# An antibody Fv against ribosomal protein bS6

A tryptophan presents its broad indole ring from one strand of bS6, a protein of the bacterial small ribosomal subunit. It belongs to a site of greasy and polar side chains that extends to the chain's tail.

Target: MLTEYEMVTLFHPRLDEEGVEQVSQWLQDRIASLGGEDITVIPWGRRKLAYPIQKQLEATYIQIDFKLDGSRVAELTRAMRIHEDIMRQLVVRKQDL

Starting Fv: VH: EVQLQQSGPELVKPGASVKMSCKASGYTSTSDIVNWVKQSHGKSLEWIGRIYSEIEAAFYNQKFKGKATLTVDKSSRTAHMELRSLTSADSALYFCVRRPYGEENSRQYWGQGTTVTVSS VL: DILLTQSPAILSVSPGERVSFSCRASQSVSSSLHWYQQRTNGSPRLVIKYASTLVSGIPSRFSGSGSGTDFTLSINSVESEDIADYYCQQSKADPITFGGGTKLEIK

Predicted complex (target, then binder):
């Protein structure tokens, strides 16, 4: 059965709006290809980091909510880890708080 | 087994800042989601924001942007919240609520709360 | 923001009576509505999650129902230890929001 997830991603600030959209669409397509459903993108925009990541003081934040079979989450996270423009990513089950 | 310990009460002057802590022990997971909740006069509960400890990314209720800053120290499993430019409206009980992730049906854990009193 | 309205503000019942708490959302939260108990001088604790799932360790006299915008927490035979404030909370959309609470008193 499908489980609800939230994915928080931080993109390298070198990406312009078009680049962010391309990587965001790639993520959505990947989730869908794994059988994901109810995909919602919540852009948080470019924001200052609480501390530097990869020597950057900013990142572009995107949250993507989706439903996916839990057995397929590892495939998704593996694809994200090797992407050169994703500085940080986290996929967690959506829950009460 | 799992225990959260929040820092002690704070009495501060208007315009000052305060930084409170929330330390976790007894987790099997190394990372969690930390939420902060304000309770005014033992009544209304307001969500301030959350921070994902693994990626150290913070997200805020718009009402508290510029007021609160959330950070974590992963090595000590301690989360912090700093409140700035304090006014009497900031006098409240502040809870940390932590949920370890990577566990099926993970539970939420509440700290005992930190009381902040802003004297006039 | 999704507004959660709890009513009534105070419930006063005799021991052993059934009591029901109401929470209404300003827009659908599906089943992403949770209930908390907070005793005097205590921290909130989760009693019902996802509208109707009883949290482990909570007495079976507690139950929850509803979906969408109308939700109910029930205690089918109130005990003195149930004296507390009760809050609903939605997790459907950020910002997370809580209801204003309902105080349970025993006559």
């Amino acid at each position: 059965m499908l489980t609800e997830y939230e994915m928080v991603t931080l993109f390298h600030p070198r990406l312009d709006e078009e680049g962010v959209e391309q990587v965001s669409q790639w993520l959505q397509d990947r989730i869908a290809s794994l059988g994901g459903e109810d995909i919602t993108v919540i852009p948080w925009g470019r924001r200052k980091l609480a501390y530097p990541i990869q020597k950057q003081l900013e990142a572009t934040y995107i949250q993507i909510d989706f439903k996916l079979d839990g057995s397929r989450v590892a495939e998704l996270t593996r694809a994200m880890r090797i992407h050169e423009d994703i500085m940080r990513q986290l996929v967690v089950r959506k829950q009460d708080l | 087994e799992v225990q959260l310990q929040q820092s002690g009460p704070e009495l501060v002057k208007p315009g000052a800042s305060v930084k409170m802590s929330c330390k976790a022990s007894g987790y099997t997971s190394t990372s969690d989601i930390v939420n902060w909740v304000k309770q005014s006069h033992g009544k209304s509960l307001e969500w301030i924001g959350r921070i994902y400890s693994e990626i150290e990314a913070a997200f805020y209720n718009q009402k508290f942007k510029g007021k609160a800053t959330l950070t974590v120290d992963k090595s000590s499993r301690t989360a912090h919240m700093e409140l700035r430019s304090l006014t009497s409206a900031d006098s409240a009980l502040y809870f940390c609520v932590r949920r370890p992730y990577g566990e099926e049906n993970s539970r939420q854990y509440w700290g005992q709360g930190t009381t902040v009193t802003v004297s006039s | 923001d999704i507004l959660l309205t709890q009513s009534p503000a105070i419930l006063s019942v005799s021991p052993g009576e059934r009591v029901s708490f109401s929470c209404r959302a300003s827009q659908s939260v599906s089943s992403s509505l949770h209930w908390y108990q907070q005793r005097t001088n205590g921290s909130p604790r989760l009693v019902i999650k996802y509208a109707s799932t009883l949290v482990s360790g909570i007495p079976s006299r507690f139950s929850g129902s509803g979906s969408g915008t109308d939700f109910t927490l029930s205690i089918n035979s109130v005990e003195s230890e149930d004296i507390a404030d009760y809050y609903c909370q939605q997790s459907k959309a950020d910002p997370i929001t809580f209801g204003g609470g309902t105080k349970l008193e025993i006559k």

Numbering runs sequentially along each chain shown. Residues labelled heavy-chain or light-chain are the antibody's, and each candidate is compared with the parent sequence, the best design so far. Nothing here is measured: the structures are modelled, and each swap's effect is inferred from the predicted interface.

## 1. Heavy-chain Arg50

Aspartate replaces heavy-chain Arg50, which only grazes target Glu6 and Gln63. Predicted affinity is far lower, and no reliable pose emerges. Reversing the charge near Glu6 probably turns attraction into repulsion.

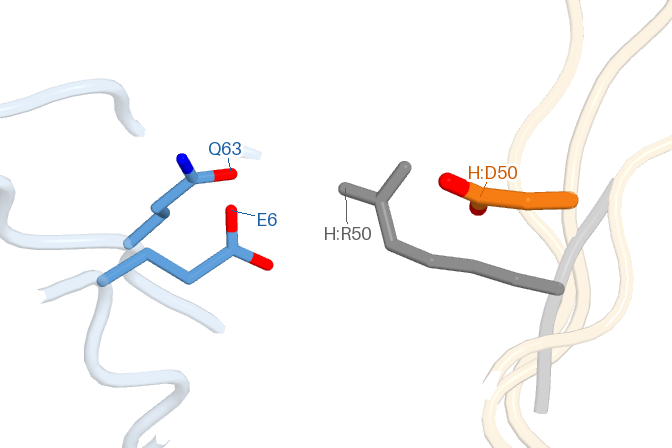
Heavy-chain Arg50 (gray) and its aspartate replacement (orange) appear with target Glu6 and Gln63 (blue). Dashes in these pictures mark polar contacts in a single prediction; some don't hold up in repeat predictions, and the text doesn't count them.

## 2. Heavy-chain Tyr52

Histidine stands in place of heavy-chain Tyr52, which hydrogen-bonds to target Glu6 and packs against Glu6, Val8 and Leu90. The calculation disfavors it. Histidine merely brushes target Glu6 and Trp44, and heavy-chain Phe59 loses target Val8. The smaller ring seems unable to span the polar and greasy partners.

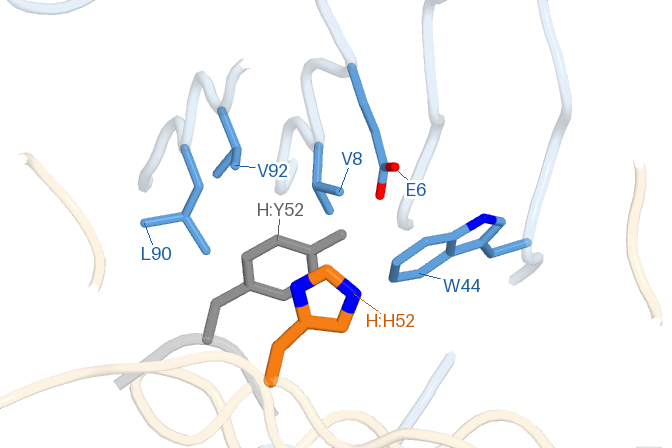
Histidine replaces heavy-chain Tyr52 near target Glu6, Val8, Trp44 and Leu90.

## 3. Heavy-chain Val97, Glu104 and Ser106

This candidate has threonine for heavy-chain Val97, arginine for Glu104 and glycine for Ser106. The originals respectively pack on target Leu97, skim Arg93 and hydrogen-bond to Gln95. Predicted affinity is essentially unchanged. Threonine, shaped like valine, keeps its packing, arginine finds no steady partner, and glycine gives up the hydrogen bond. That bond may be dispensable, although the swaps could offset one another.

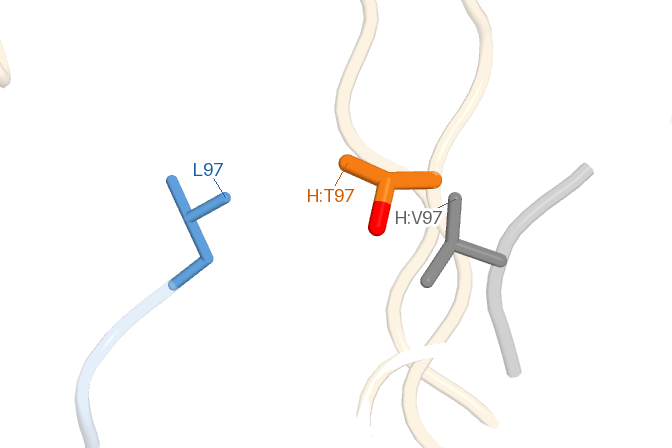
Threonine replaces heavy-chain Val97 beside target Leu97.

## 4. Heavy-chain Ser31, Ala57 and Gln108

Asparagine replaces heavy-chain Ser31, which has no steady contact; glycine replaces Ala57, which rests on target Tyr61; and glutamate replaces Gln108, which hydrogen-bonds to target Asp96. The result is a poorer predicted binder, despite some new contacts. Asparagine remains unengaged, and glycine scarcely reaches Tyr61. Glutamate bonds to the target Leu97 backbone but brings negative charge close to Asp96. Repulsion and lost packing are both plausible causes.

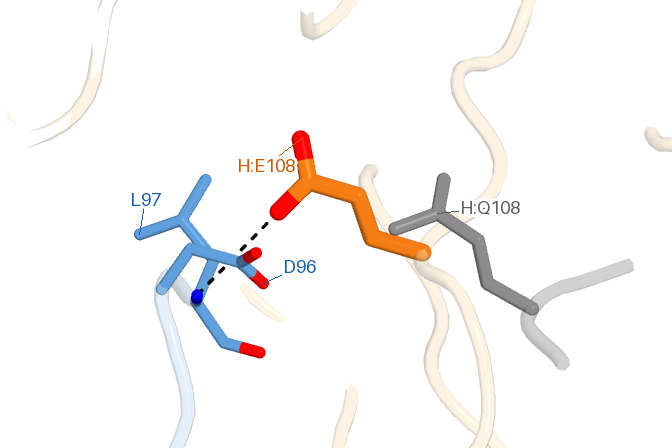
Glutamate replaces heavy-chain Gln108 near target Asp96 and Leu97.

## 5. Light-chain His34

Light-chain His34, which lies against target Asp96, becomes asparagine. The predicted effect is negative. Asparagine still touches Asp96 and other contacts form, but light-chain Gln89 loses its hydrogen bond to the Asp96 backbone and light-chain Ser91 loses its packing there. The histidine ring may help seat the target's tail.

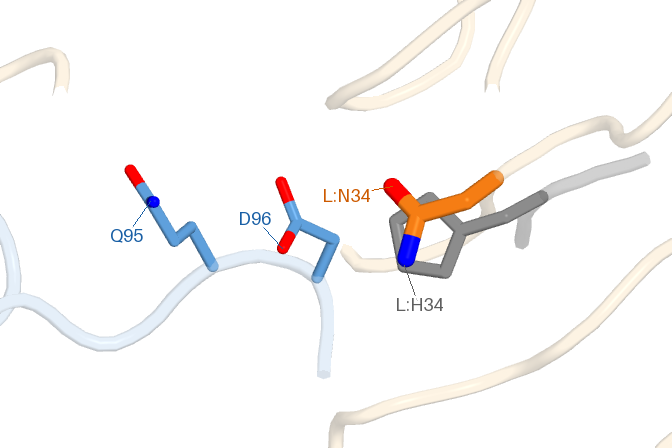
Asparagine replaces light-chain His34 near target Gln95 and Asp96.

## 6. Heavy-chain Asn105

Aspartate takes the place of heavy-chain Asn105, which has no consistent target contact. The calculation is indifferent. Aspartate also finds no partner, which probably explains why the charge is tolerated.

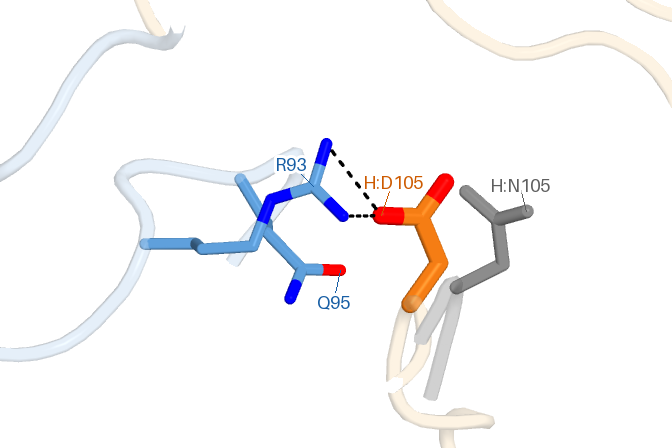
Aspartate replaces heavy-chain Asn105, with target Arg93 and Gln95 drawn.

## 7. Heavy-chain Tyr52

Threonine replaces heavy-chain Tyr52, removing the ring that meets target Glu6, Val8 and Leu90. This swap is expected to hurt. Of those partners, threonine retains only Leu90. Heavy-chain Arg50 forms a salt bridge with Glu6, but that apparently cannot make up for the ring and its hydrogen bond.

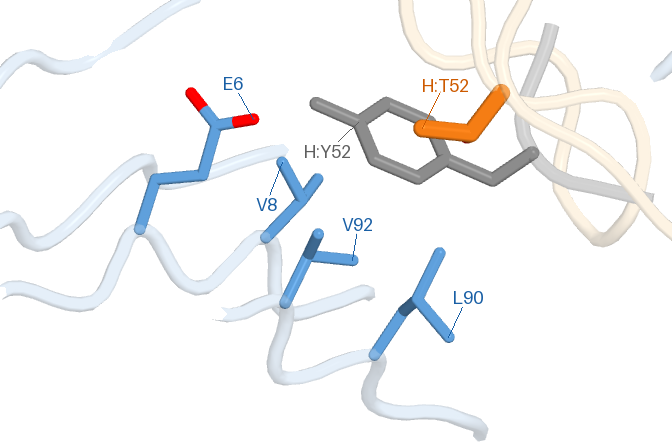
Threonine replaces heavy-chain Tyr52 near target Glu6, Val8, Leu90 and Val92.

## 8. Heavy-chain Glu54

Arginine stands in place of heavy-chain Glu54, which packs on target Leu90. Predicted affinity holds about level. Arginine trades that packing for a hydrogen bond to the target Gln89 backbone, while heavy-chain Asn105 bonds to target Arg93. The position seems to accept either charge.

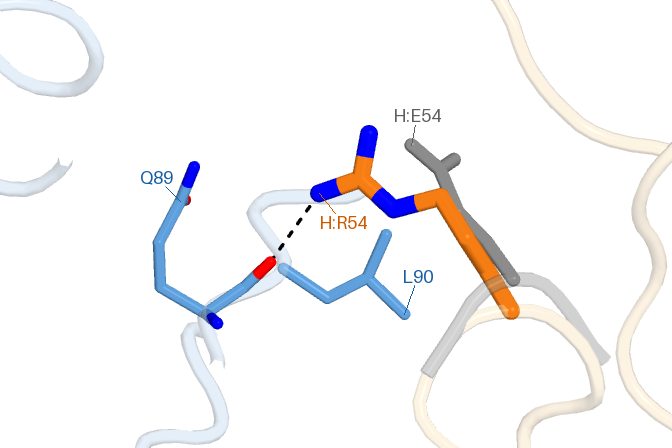
Arginine replaces heavy-chain Glu54 beside target Gln89 and Leu90.

## 9. Heavy-chain Tyr52, Glu54 and Ala57

Glutamate replaces heavy-chain Tyr52, phenylalanine replaces Glu54, and leucine replaces Ala57. Between them, the originals touch target Glu6, Val8, Leu90 and Tyr61. The calculation strongly disfavors this candidate and yields no trustworthy pose. An acid in place of the ring near Glu6 is a likely liability, but the two bulkier residues could also contribute.

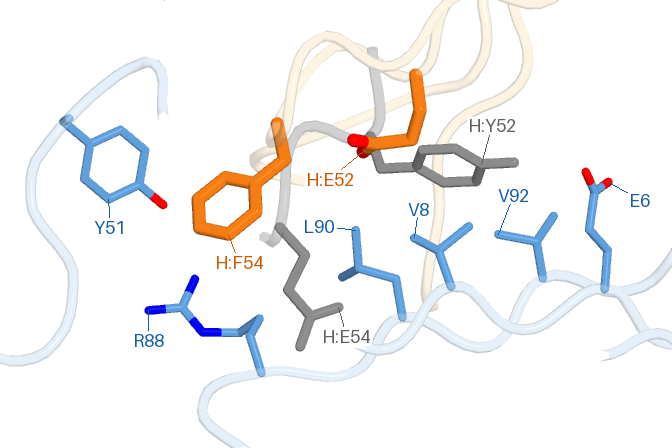
Glutamate and phenylalanine replace heavy-chain Tyr52 and Glu54 near target Glu6, Val8, Tyr51 and Leu90.

## 10. Heavy-chain Tyr52

Arginine replaces heavy-chain Tyr52, the neighbor of target Glu6, Val8 and Leu90. The predicted effect is strongly negative. Arginine makes a salt bridge with Glu6 and packs on Val8 and Trp44, yet misses Leu90. Heavy-chain Ile55, Glu56 and Phe59 each lose a contact too, suggesting that the charge pair comes at the expense of the loop's fit.

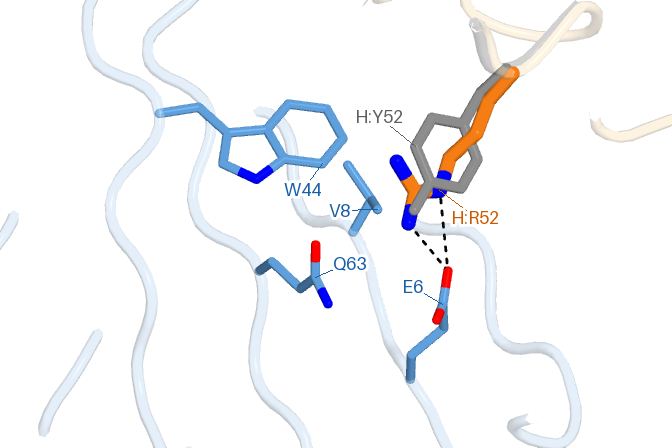
Arginine replaces heavy-chain Tyr52 near target Glu6, Val8, Trp44 and Gln63, with the old binder laid onto the new pose.

## 11. Heavy-chain Glu56

Heavy-chain Glu56, which leans on target Tyr51, becomes aspartate. Predicted affinity is higher, and this candidate becomes the parent sequence. Aspartate packs on target Ala50 instead, and heavy-chain Arg99 gains a hydrogen bond to the target Arg93 backbone. With the charge unchanged, the shorter side chain may simply fit better against this target loop.

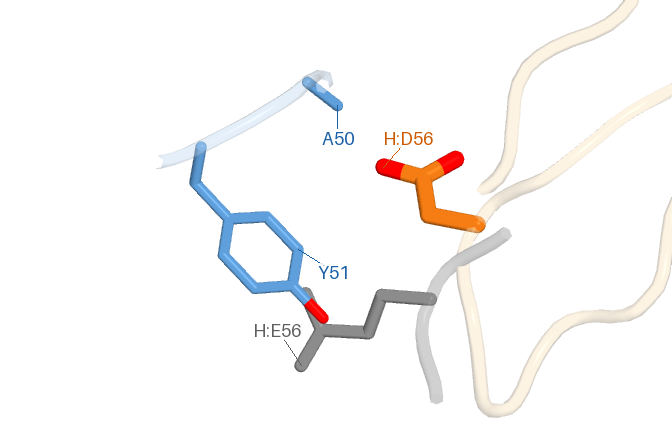
Aspartate replaces heavy-chain Glu56 beside target Ala50 and Tyr51.

## 12. Heavy-chain Ile33, light-chain Ser32 and Asp94

Valine replaces heavy-chain Ile33, which packs on target Val92 in the parent sequence. Histidine replaces light-chain Ser32, which grazes target Glu4, and tyrosine replaces light-chain Asp94, which has no steady contact. The calculation favors the combination, and all three swaps carry forward.

Valine loses its contact, but histidine hydrogen-bonds to Glu4, and tyrosine packs on target Ile42 and Gln63 while hydrogen-bonding to the latter. Heavy-chain Arg50 gains a salt bridge with target Glu6, though heavy-chain Arg99 loses two bonds to the target backbone. The longer light-chain residues plausibly extend the interface, but their shares cannot be separated.

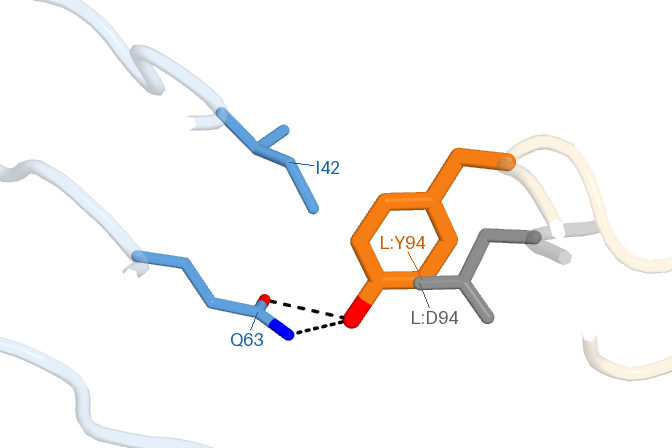
Tyrosine replaces light-chain Asp94 beside target Ile42 and Gln63.

## 13. Light-chain Tyr94

Leucine stands in place of light-chain Tyr94, the partner of target Ile42 and Gln63. This is a much poorer predicted binder. Leucine packs on target Trp44 instead, while heavy-chain Ala57 loses Trp44 and heavy-chain Ala58 loses its backbone bond to target Arg47. Hydrophobicity alone seems insufficient without tyrosine's reach and hydroxyl.

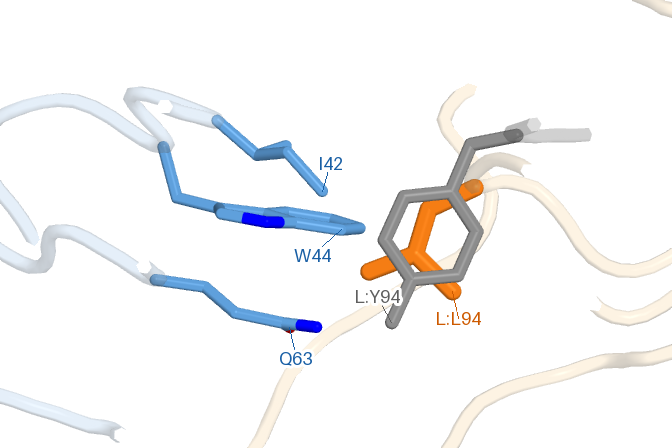
Leucine replaces light-chain Tyr94 near target Ile42, Trp44 and Gln63.

## 14. Heavy-chain Tyr52

Asparagine replaces heavy-chain Tyr52, which now touches target Trp44 as well as Glu6, Val8 and Leu90. Predicted affinity is sharply lower. Asparagine keeps only a glancing contact with Leu90, although hydrogen bonds form elsewhere. Like the other replacements, it probably fails to combine broad packing with a bond to Glu6.

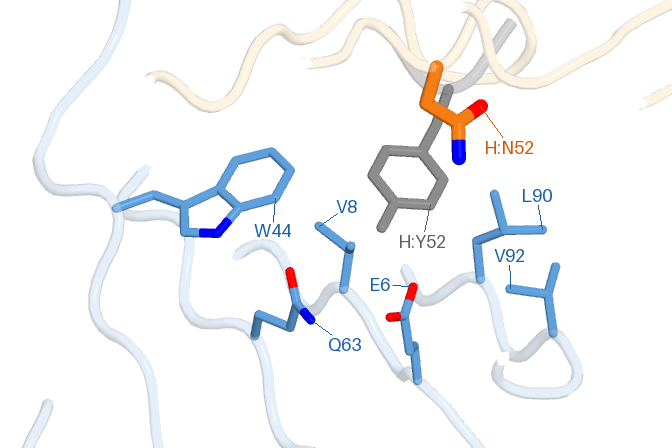
Asparagine replaces heavy-chain Tyr52 near target Glu6, Val8, Trp44 and Leu90.

## 15. Heavy-chain Asp56 and Ala57, light-chain His34

Isoleucines replace heavy-chain Asp56, which touches target Ala50, and Ala57, which touches target Trp44 and Tyr61. Lysine replaces light-chain His34 beside target Asp96. Together they are expected to hurt badly. All three keep their partners, with heavy-chain Ile57 adding target Arg47 and the lysine adding target Gln95. However, heavy-chain Asn35 and Gln108 and light-chain Gln89 lose hydrogen bonds to the target's tail. Lysine may unsettle that pocket, though the isoleucines cannot be cleared.

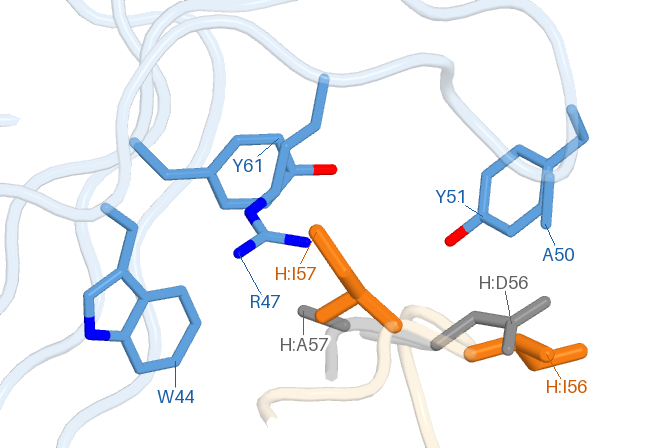
Isoleucines replace heavy-chain Asp56 and Ala57 near target Trp44, Ala50, Tyr51 and Tyr61.

## What the predictions favor

Candidate 12 is the best design, carrying heavy-chain Val33 and Asp56 with light-chain His32 and Tyr94. Its modelled interface is confident, and its predicted affinity is far higher than the starting Fv's.

Final Fv: VH: EVQLQQSGPELVKPGASVKMSCKASGYTSTSDVVNWVKQSHGKSLEWIGRIYSEIDAAFYNQKFKGKATLTVDKSSRTAHMELRSLTSADSALYFCVRRPYGEENSRQYWGQGTTVTVSS VL: DILLTQSPAILSVSPGERVSFSCRASQSVSSHLHWYQQRTNGSPRLVIKYASTLVSGIPSRFSGSGSGTDFTLSINSVESEDIADYYCQQSKAYPITFGGGTKLEIK

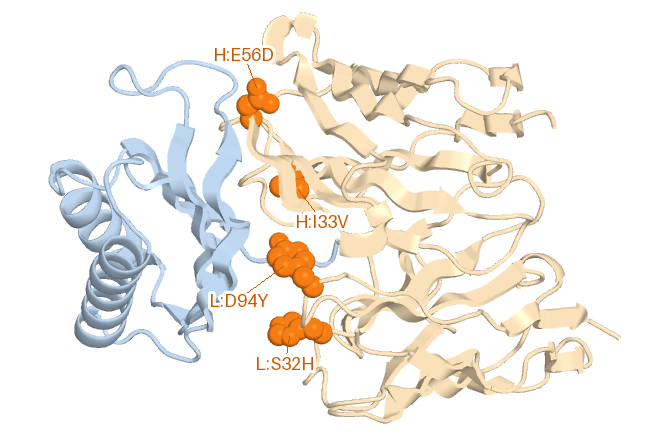
The final complex shows the target in pale blue, the binder in pale orange and the changed side chains as orange spheres.

On the target's strands, the predictions favor tyrosines that both pack and hydrogen-bond: heavy-chain Tyr52 across Glu6, Val8, Trp44 and Leu90, and light-chain Tyr94 at Ile42 and Gln63. The target's acids suit positive or hydrogen-bonding partners, with heavy-chain Arg50 at Glu6 and light-chain His32 at Glu4. Beside target Ala50, aspartate is preferred to glutamate at heavy-chain position 56.

At the tail, the preferred design nests target Leu97 among heavy-chain Asn35 and Val97 and light-chain Ile96. Target Asp96 is held by heavy-chain Arg99 and Gln108 and light-chain His34 and Gln89.

The calculations argue against replacing either tyrosine, placing an acid near target Glu6 and, less certainly, placing one near Asp96. Extra contacts are not expected to help when they disrupt the neighboring packing or the hydrogen bonds around the tail.